# Substitutions in a minibinder against ribosomal silencing factor RsfS

The target is ribosomal silencing factor RsfS from Eubacteriales.

Target sequence: MKLEAIEQFAAVAVDSLEDKRAIDVEVLKVTPKTTLADVFIVATGTSNTHIKTLAASVEEKLKEVHNLRPHHIEGLEAQNWVLLDYGDLIVHLMLEEDRMFYNLESLWRTSLQQV

Starting binder sequence: SRPYSLLDTMPLLGILNKLRNEAEVAADEAEFDRLAREHMGEYRRLEEEIARRYRDDPRQQRMLGKFWAFAQQIVEALREMVREAARERARQ

Co-folded model of the target and the binder:
Amino acid sequence: MKLEAIEQFAAVAVDSLEDKRAIDVEVLKVTPKTTLADVFIVATGTSNTHIKTLAASVEEKLKEVHNLRPHHIEGLEAQNWVLLDYGDLIVHLMLEEDRMFYNLESLWRTSLQQV
Amino acid sequence: SRPYSLLDTMPLLGILNKLRNEAEVAADEAEFDRLAREHMGEYRRLEEEIARRYRDDPRQQRMLGKFWAFAQQIVEALREMVREAARERARQ
């Protein structure tokens, strides 16, 4: 999948999350090296119900705009963390407690600085 | 065996974040290297458990390889950060 296409998909996902009032939407670009995906999106939901709404919105919007479906979705059963796996794009939807504990942004920032 | 799970793999990144937090206050590279050995030992043990749990899905094994490559990048970046912080303290 080309990086430009992944960025277009990410923009649609971000717009969808913001439209449903996700908190602290961050796009983490992990290219070009030996990483799991080219792009992570991380966003906070206020409750398990809100997270499920966010996940449904992202899935619907990517299907509508790009005819893009996830390889799979994990964590939909009452977990604090829902993950939409689109291959080169991974969307992480988390409660604030899990967001702070894993601190994915800081890990990504560390990997990019090289300084 | 179970099908591929990215969510079950994410705790490996939690171990890296614990190491990152400790690196911020490590006194020198020698202390960091001890901490890194301990945490990366934990990392490899958990990684092995995940590999066994999902042994029949090559996508899981490929993902574990990508996570390991990322982990090595993080450890090296953290070592450099600790080295620079120690140099700065020595100048004071």

All structures and binding effects described here are computed predictions, not measurements.

## V25G + A77V

Binder V25, in helix 1, has no stable target contact, while A77, in helix 3, rests against target T110. Predicted affinity rises, and this mutant becomes the parent sequence. V77 keeps that contact and also reaches target Q113 and V115, while binder Q73 gains a hydrogen bond to the target S111 backbone. G25 makes no lasting contact, so the larger nonpolar surface of valine is the likelier, though unisolated, cause.

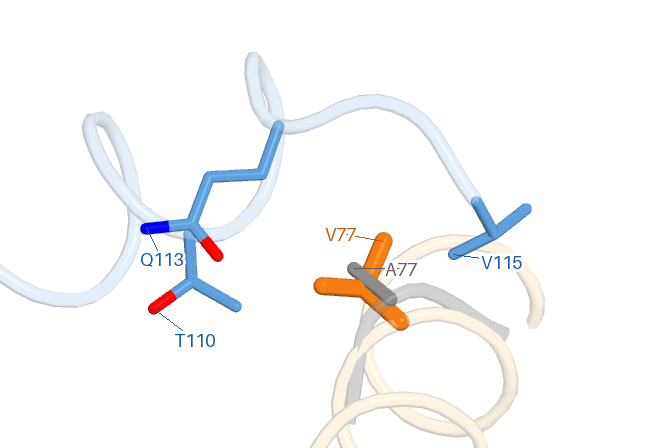
A77V beside target T110, Q113 and V115, with the old side chain gray, the new one orange and target residues blue. Throughout, dashed lines are the polar contacts of just the one model drawn; a bond that most other predictions lack is treated as absent in the text.

## Q60M + M63V

Neither Q60 nor M63, both in binder helix 3, engages the target consistently. The mutant underperforms in silico and is dropped. V63 meets target L36, but binder F67 loses its hold on that residue, and binder M10 and Q73 lose packing against target L104 and S111, respectively. The new contact may not repay these losses.

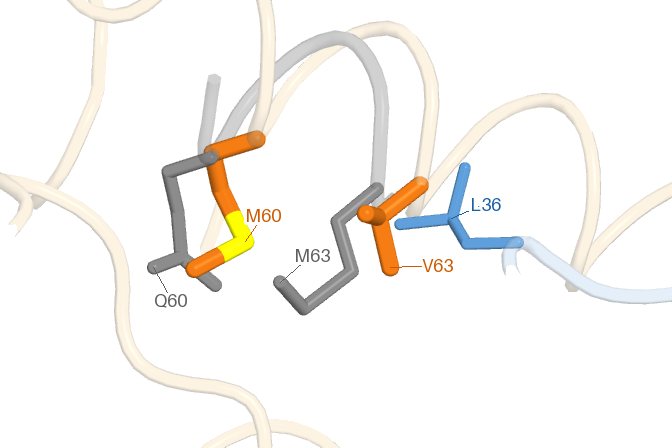
Q60M and M63V, shown with target L36.

## M63V + F67L

In binder helix 3, M63 lacks a steady partner and F67 lies against target L36. Computed binding goes down, so the parent sequence stays. V63 reaches target L36, which L67 only grazes, and binder L6 and M10 lose some packing. Two aliphatic side chains apparently make a poor replacement for the broad aromatic ring.

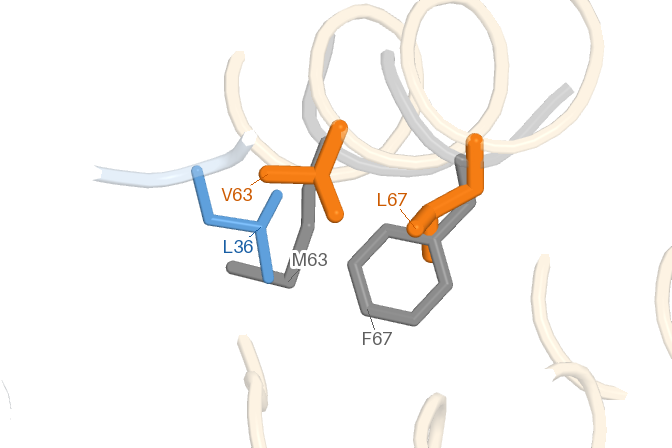
M63V and F67L near target L36.

## T9A + K18Q

T9 and K18 sit in binder helix 1 without persistent target contacts. Predicted affinity is essentially unchanged, and the parent sequence is retained. Q18 now lies against target F101, but this added contact brings no evident benefit.

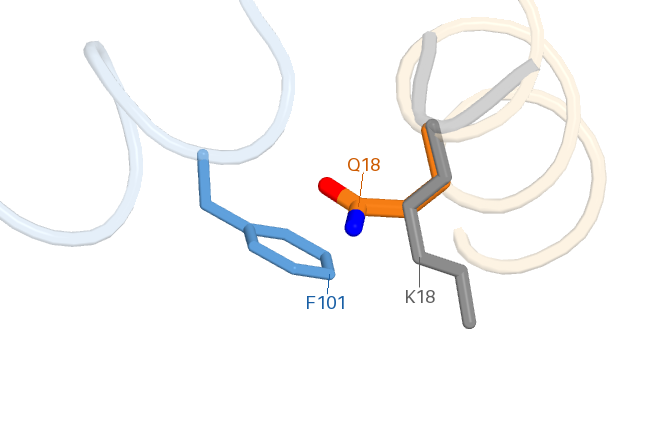
K18Q next to target F101.

## R20F + F67H

Binder R20, in helix 1, contacts target S106, and binder F67 contacts target L36. The pair is computed to be strongly unfavorable and is discarded. Both new rings keep those partners, but binder L6 shifts from target I90 to D85, and binder N17 leaves target L107. Phenylalanine may suit the polar serine poorly, and histidine the nonpolar leucine, although the effects cannot be separated.

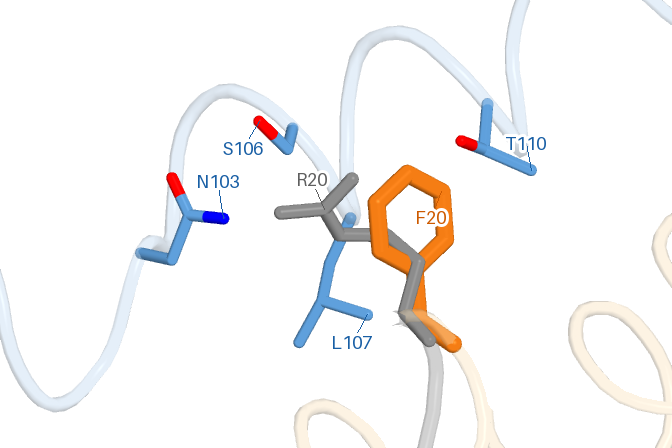
R20F among target N103, S106, L107 and T110.

## G14A + G65R

G14, in binder helix 1, brushes target F101 and Y102, while G65, in helix 3, has no regular partner. The mutant is inferior by the score and is not kept. A14 packs against both rings, and the hydrogen bonding of binder N17 moves from the backbone of target F101 to that of Y102 and N103. Even a methyl group may alter how this helix seats.

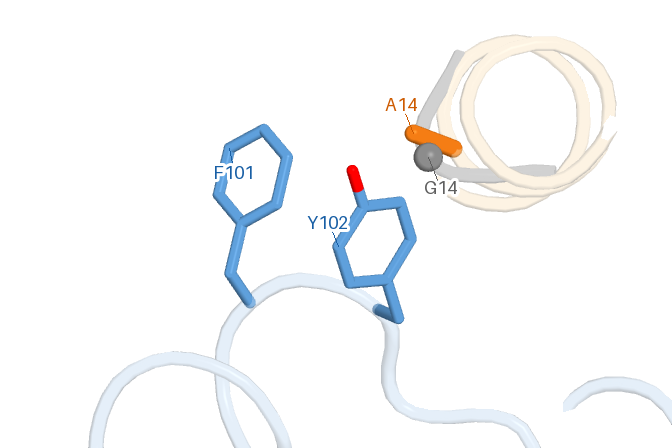
G14A facing target F101 and Y102.

## G14Y + F67T

Binder G14 lightly contacts target F101 and Y102, and binder F67 leans on target L36. Predicted affinity falls sharply, leaving the parent sequence in place. Y14 engages both rings, with the same hydrogen-bond shift at binder N17 that accompanies alanine, while T67 hardly reaches target L36. Crowding at position 14 and lost nonpolar packing at 67 could both contribute.

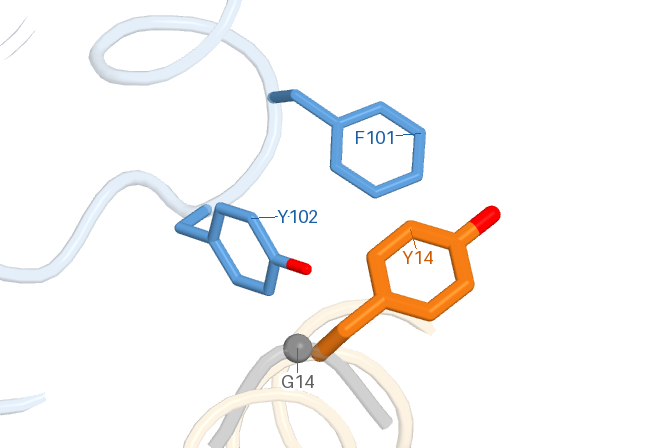
G14Y with target F101 and Y102.

## D57S + M81Q

D57 lies in a binder loop with no stable target contact, and M81, in helix 3, skims target Q113. This mutant outperforms the parent sequence in silico, and both substitutions are carried forward. S57 still has no partner and Q81 only skims the same glutamine, so the contacts do not explain the gain.

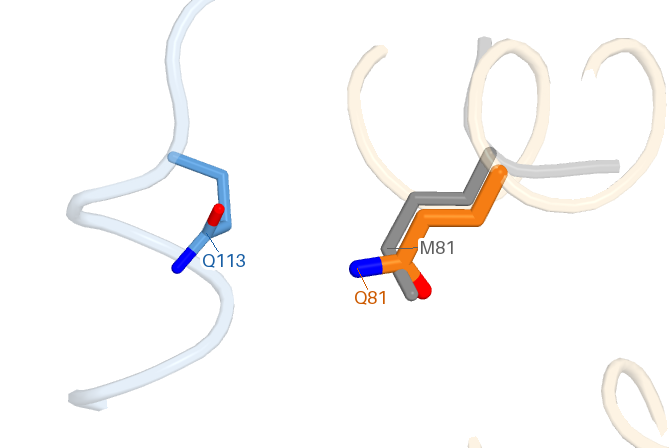
M81Q beside target Q113.

## Y4S + M10R

Y4, in the binder's N-terminal loop, rests on target H72 and hydrogen-bonds to target D85. M10, in helix 1, nestles among target W81, H92 and L104. Computed binding goes down steeply, and the mutant is rejected. No reliable bound arrangement emerges. Plausibly, arginine brings charge into a largely nonpolar site, while serine is too short to replace tyrosine.

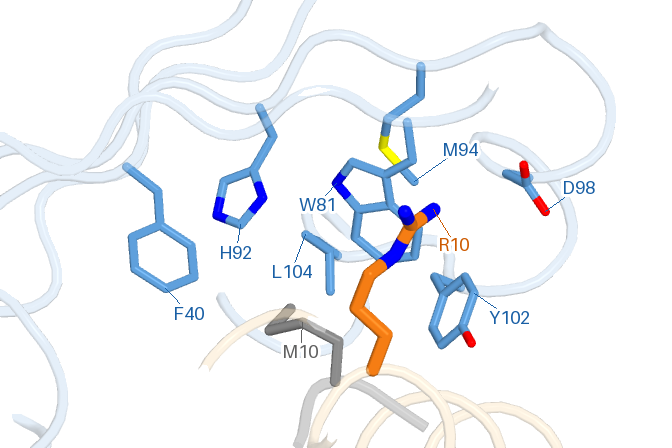
M10R overlaid on the parent sequence's pose, with target F40, W81, H92, M94, D98, Y102 and L104.

## Y4R + Q73L + V77T

Binder Y4 engages target H72 and D85, binder Q73 hydrogen-bonds to the target S111 backbone, and binder V77 spans target T110, Q113 and V115. The mutant is far inferior by the score and is set aside. R4 merely grazes target E74, L73 touches target S111 without a hydrogen bond, and T77 retains only target T110. Binder S5 also loses its bond to target E74. Losses at both ends of the interface probably add up.

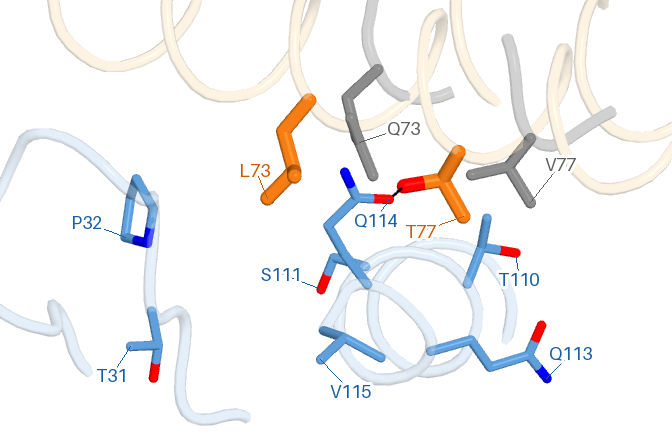
Q73L and V77T with target T31, P32, T110, S111 and Q113 through V115.

## Y4Q + K66I

Binder Y4 bridges target H72 and D85, while K66, in helix 3, makes glancing contact with target T35 and L36. A large fall in predicted affinity leaves the parent sequence unchanged. The binder cannot be placed with confidence. Glutamine can form hydrogen bonds but has no ring, which, alongside the serine and arginine mutants, suggests that position 4 needs both features.

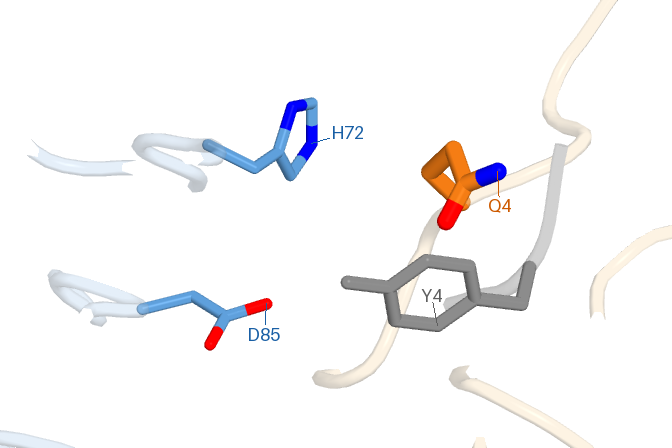
Y4Q near target H72 and D85.

## T9A + K18Q + M63V

Binder T9 and K18, in helix 1, and M63, in helix 3, all lack steady target contacts. The combination is computed to be favorable and becomes the parent sequence. A9 has no partner, Q18 brushes target F101, and V63 brushes target L36. Such light contacts do not account for the gain. These substitutions bring no benefit in their earlier pairings, so their effect may depend on one another or on the D57S + M81Q background.

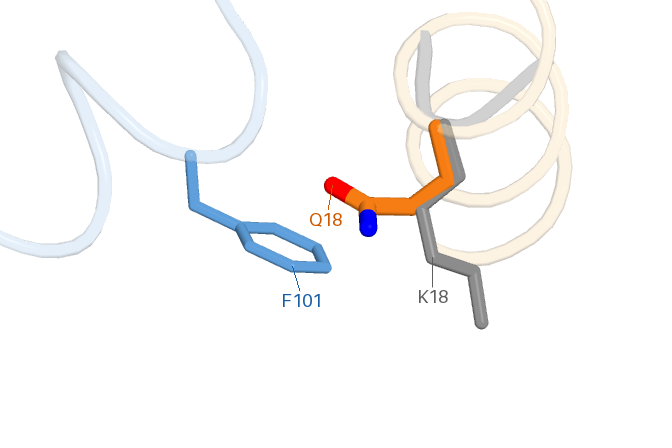
K18Q alongside target F101.

## S5K + D8R

Binder loop residue S5 hydrogen-bonds to target E74, which D8, in binder helix 1, only just reaches. Computed binding goes down, and neither substitution is kept. K5 grazes the glutamate and R8 has no lasting contact. Positive charges might seem suited to an acidic partner, but these long, flexible side chains apparently cannot replace a well-placed hydroxyl.

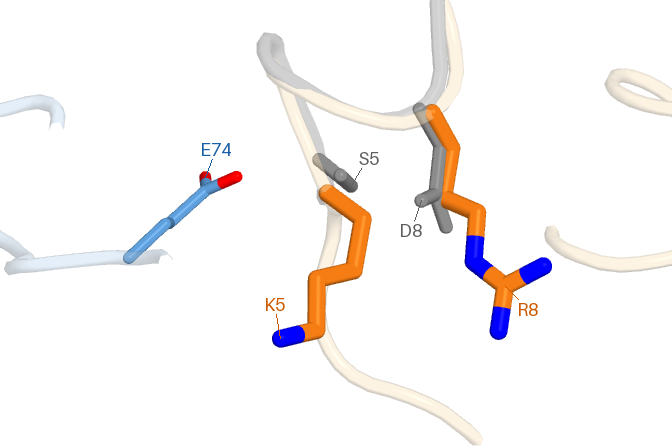
S5K and D8R around target E74.

## P11Q + Q18D

In binder helix 1, P11 lightly touches target Y102, and Q18 does the same to target F101. The mutant underperforms severely in silico and is dropped. Its placement on the target is too uncertain to assign contacts. Proline may help shape the start of the helix, and aspartate is both a weak helix former and a poor partner for an aromatic face.

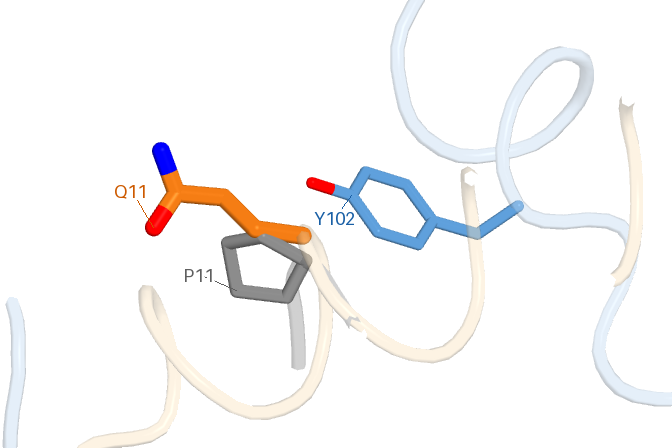
P11Q superimposed on the parent sequence's pose, beside target Y102.

## N17D + Q73M

Binder N17 hydrogen-bonds to the target F101 backbone and contacts target Y102 and L107. Binder Q73 bonds to the target S111 backbone. Predicted affinity falls greatly, so the parent sequence stands. D17 lies against target N103 and L107, and M73 against target S111 and Q114, but both hydrogen bonds disappear. A likely reason is that amides can donate to backbone carbonyls, whereas charged aspartate and methionine side chains cannot.

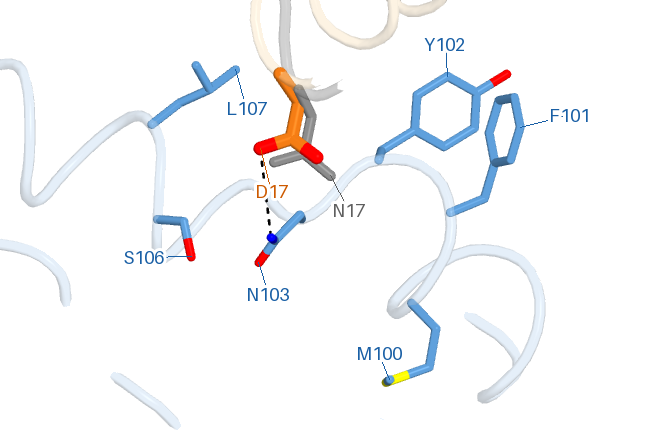
N17D with target M100 through N103, S106 and L107.

## Q73L + E76W + Q81Y

Along binder helix 3, Q73 bonds to the target S111 backbone, E76 rests on target V115, and Q81 bonds to target Q113 in the current parent sequence. These substitutions are computed to be highly unfavorable and are not adopted. L73 keeps only packing, W76 scarcely reaches target V115, and Y81 has no stable partner. Added hydrophobic bulk seems a poor exchange for hydrogen bonds near the target's C-terminus.

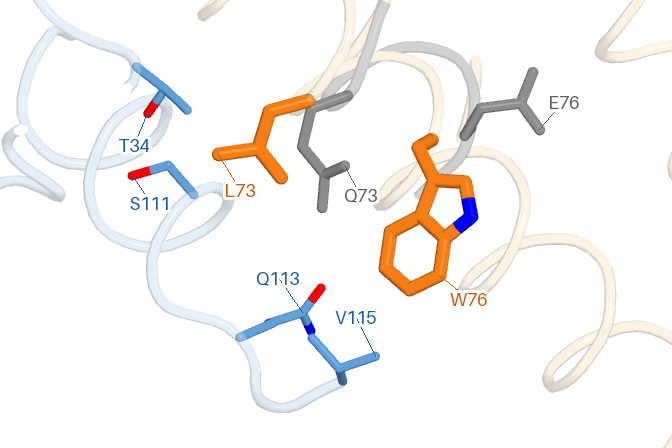
Q73L and E76W with target T34, S111, Q113 and V115.

## P11D + R20Y

Binder P11 skims target Y102, and binder R20 lies against target S106. By the score, the mutant is far inferior to the parent sequence, which is retained. No dependable complex is predicted. Each position has now been changed in two strongly unfavorable mutants, hinting that the rigid proline, the polar arginine or both matter.

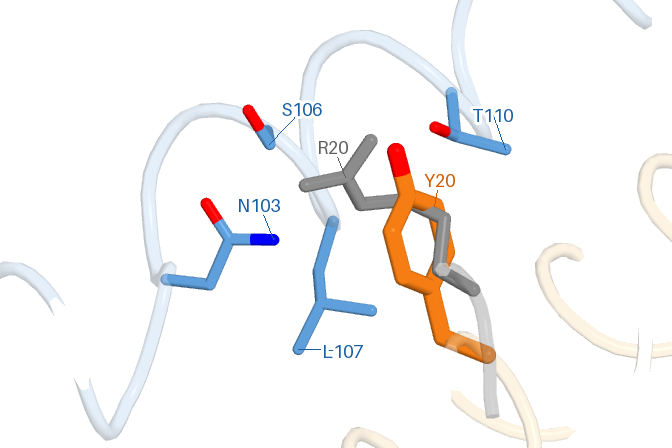
R20Y among target N103, S106, L107 and T110.

## Y4L + L7Y

Binder Y4 contacts target H72 and D85. L7, in helix 1, packs against target E74 and W81 and forms a backbone hydrogen bond with the former. Computed binding goes down sharply, and the mutant is discarded. The bound geometry is unresolved. Leucine lacks the hydroxyl of Y4, and tyrosine may be too large for the space beside target W81.

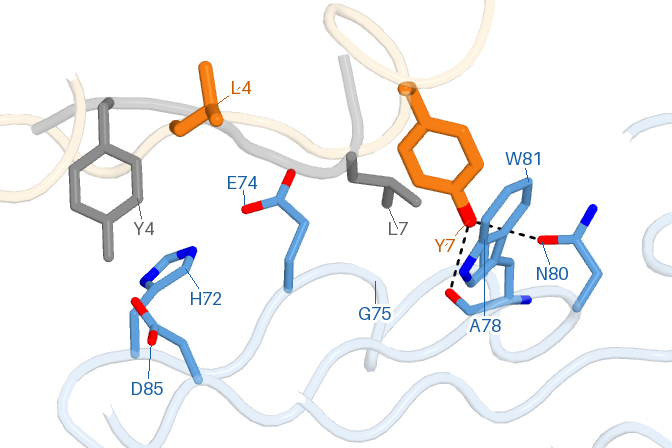
Y4L and L7Y with target residues including H72, E74, W81 and D85.

## S5G + Q18E

Binder S5 hydrogen-bonds to target E74, and binder Q18 sits at the edge of target F101. The mutant underperforms by a wide margin in silico and is not carried forward. G5 and E18 each contact those partners only faintly. Glycine removes the hydroxyl and may loosen the loop, while negative charge at position 18 may also cost, consistent with the aspartate mutant.

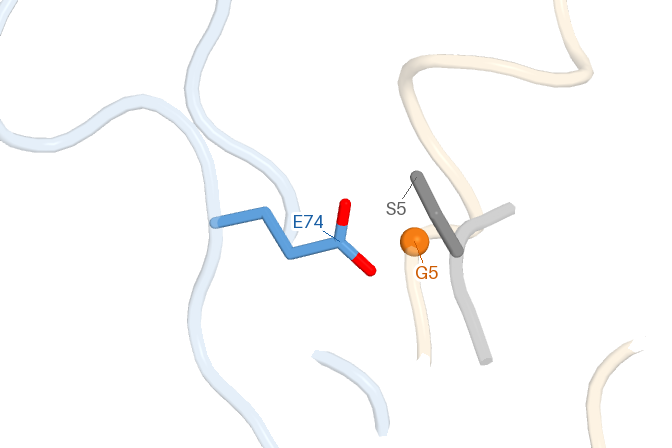
S5G beside target E74.

## Final design

The best design carries T9A + K18Q + V25G + D57S + M63V + A77V + M81Q. Its predicted affinity is far above that of the starting binder, and its interface is modeled with confidence.

Final binder sequence: SRPYSLLDAMPLLGILNQLRNEAEGAADEAEFDRLAREHMGEYRRLEEEIARRYRDSPRQQRVLGKFWAFAQQIVEVLREQVREAARERARQ

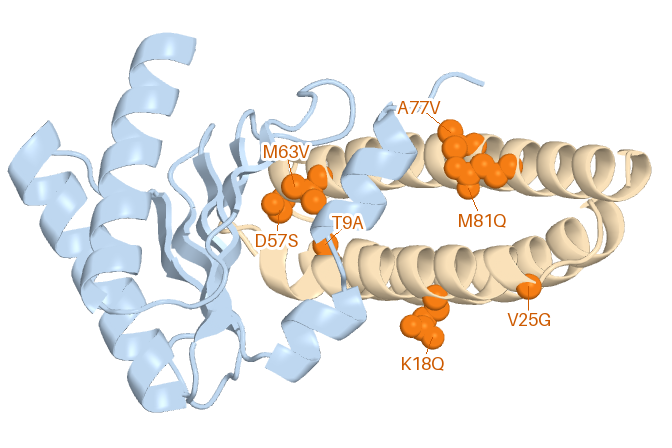
The final complex, with the target pale blue, the binder pale orange and side chains that differ from the start as orange spheres.

## What the predictions favor against RsfS

Every mutant combines substitutions, so preferences at single positions remain inferences. Along the target's strands, the predictions favor binder Y4, whose ring and hydroxyl suit target H72 and D85, and a small hydroxyl side chain at position 5 for target E74. Binder L6 and L7 add backbone hydrogen bonds to that glutamate. Together with binder M10, L13 and L16, they form a nonpolar face covering target W81, L83, I90, L104 and L107.

Near target F101 and Y102, the favored binder keeps proline at 11, glycine at 14, a hydrogen-bonding amide at 17 and a nonacidic residue at 18, followed by arginine at 20 against target S106.

In binder helix 3, F70 and I74 provide nonpolar packing on target L107 and S111, and K66 meets target T35 and L36. Toward the target's C-terminus, the predictions favor a compact nonpolar valine at binder position 77, flanked by glutamines at 73 and 81 that bond to target S111 and Q113. Binder F67 also appears worth keeping, although it is not among the main contacts in the final complex.

The predictions disfavor charge at binder position 10, extra bulk at 7 or 14, long basic residues at 5 and 8, and exchanging hydrogen-bonding side chains for hydrophobic ones.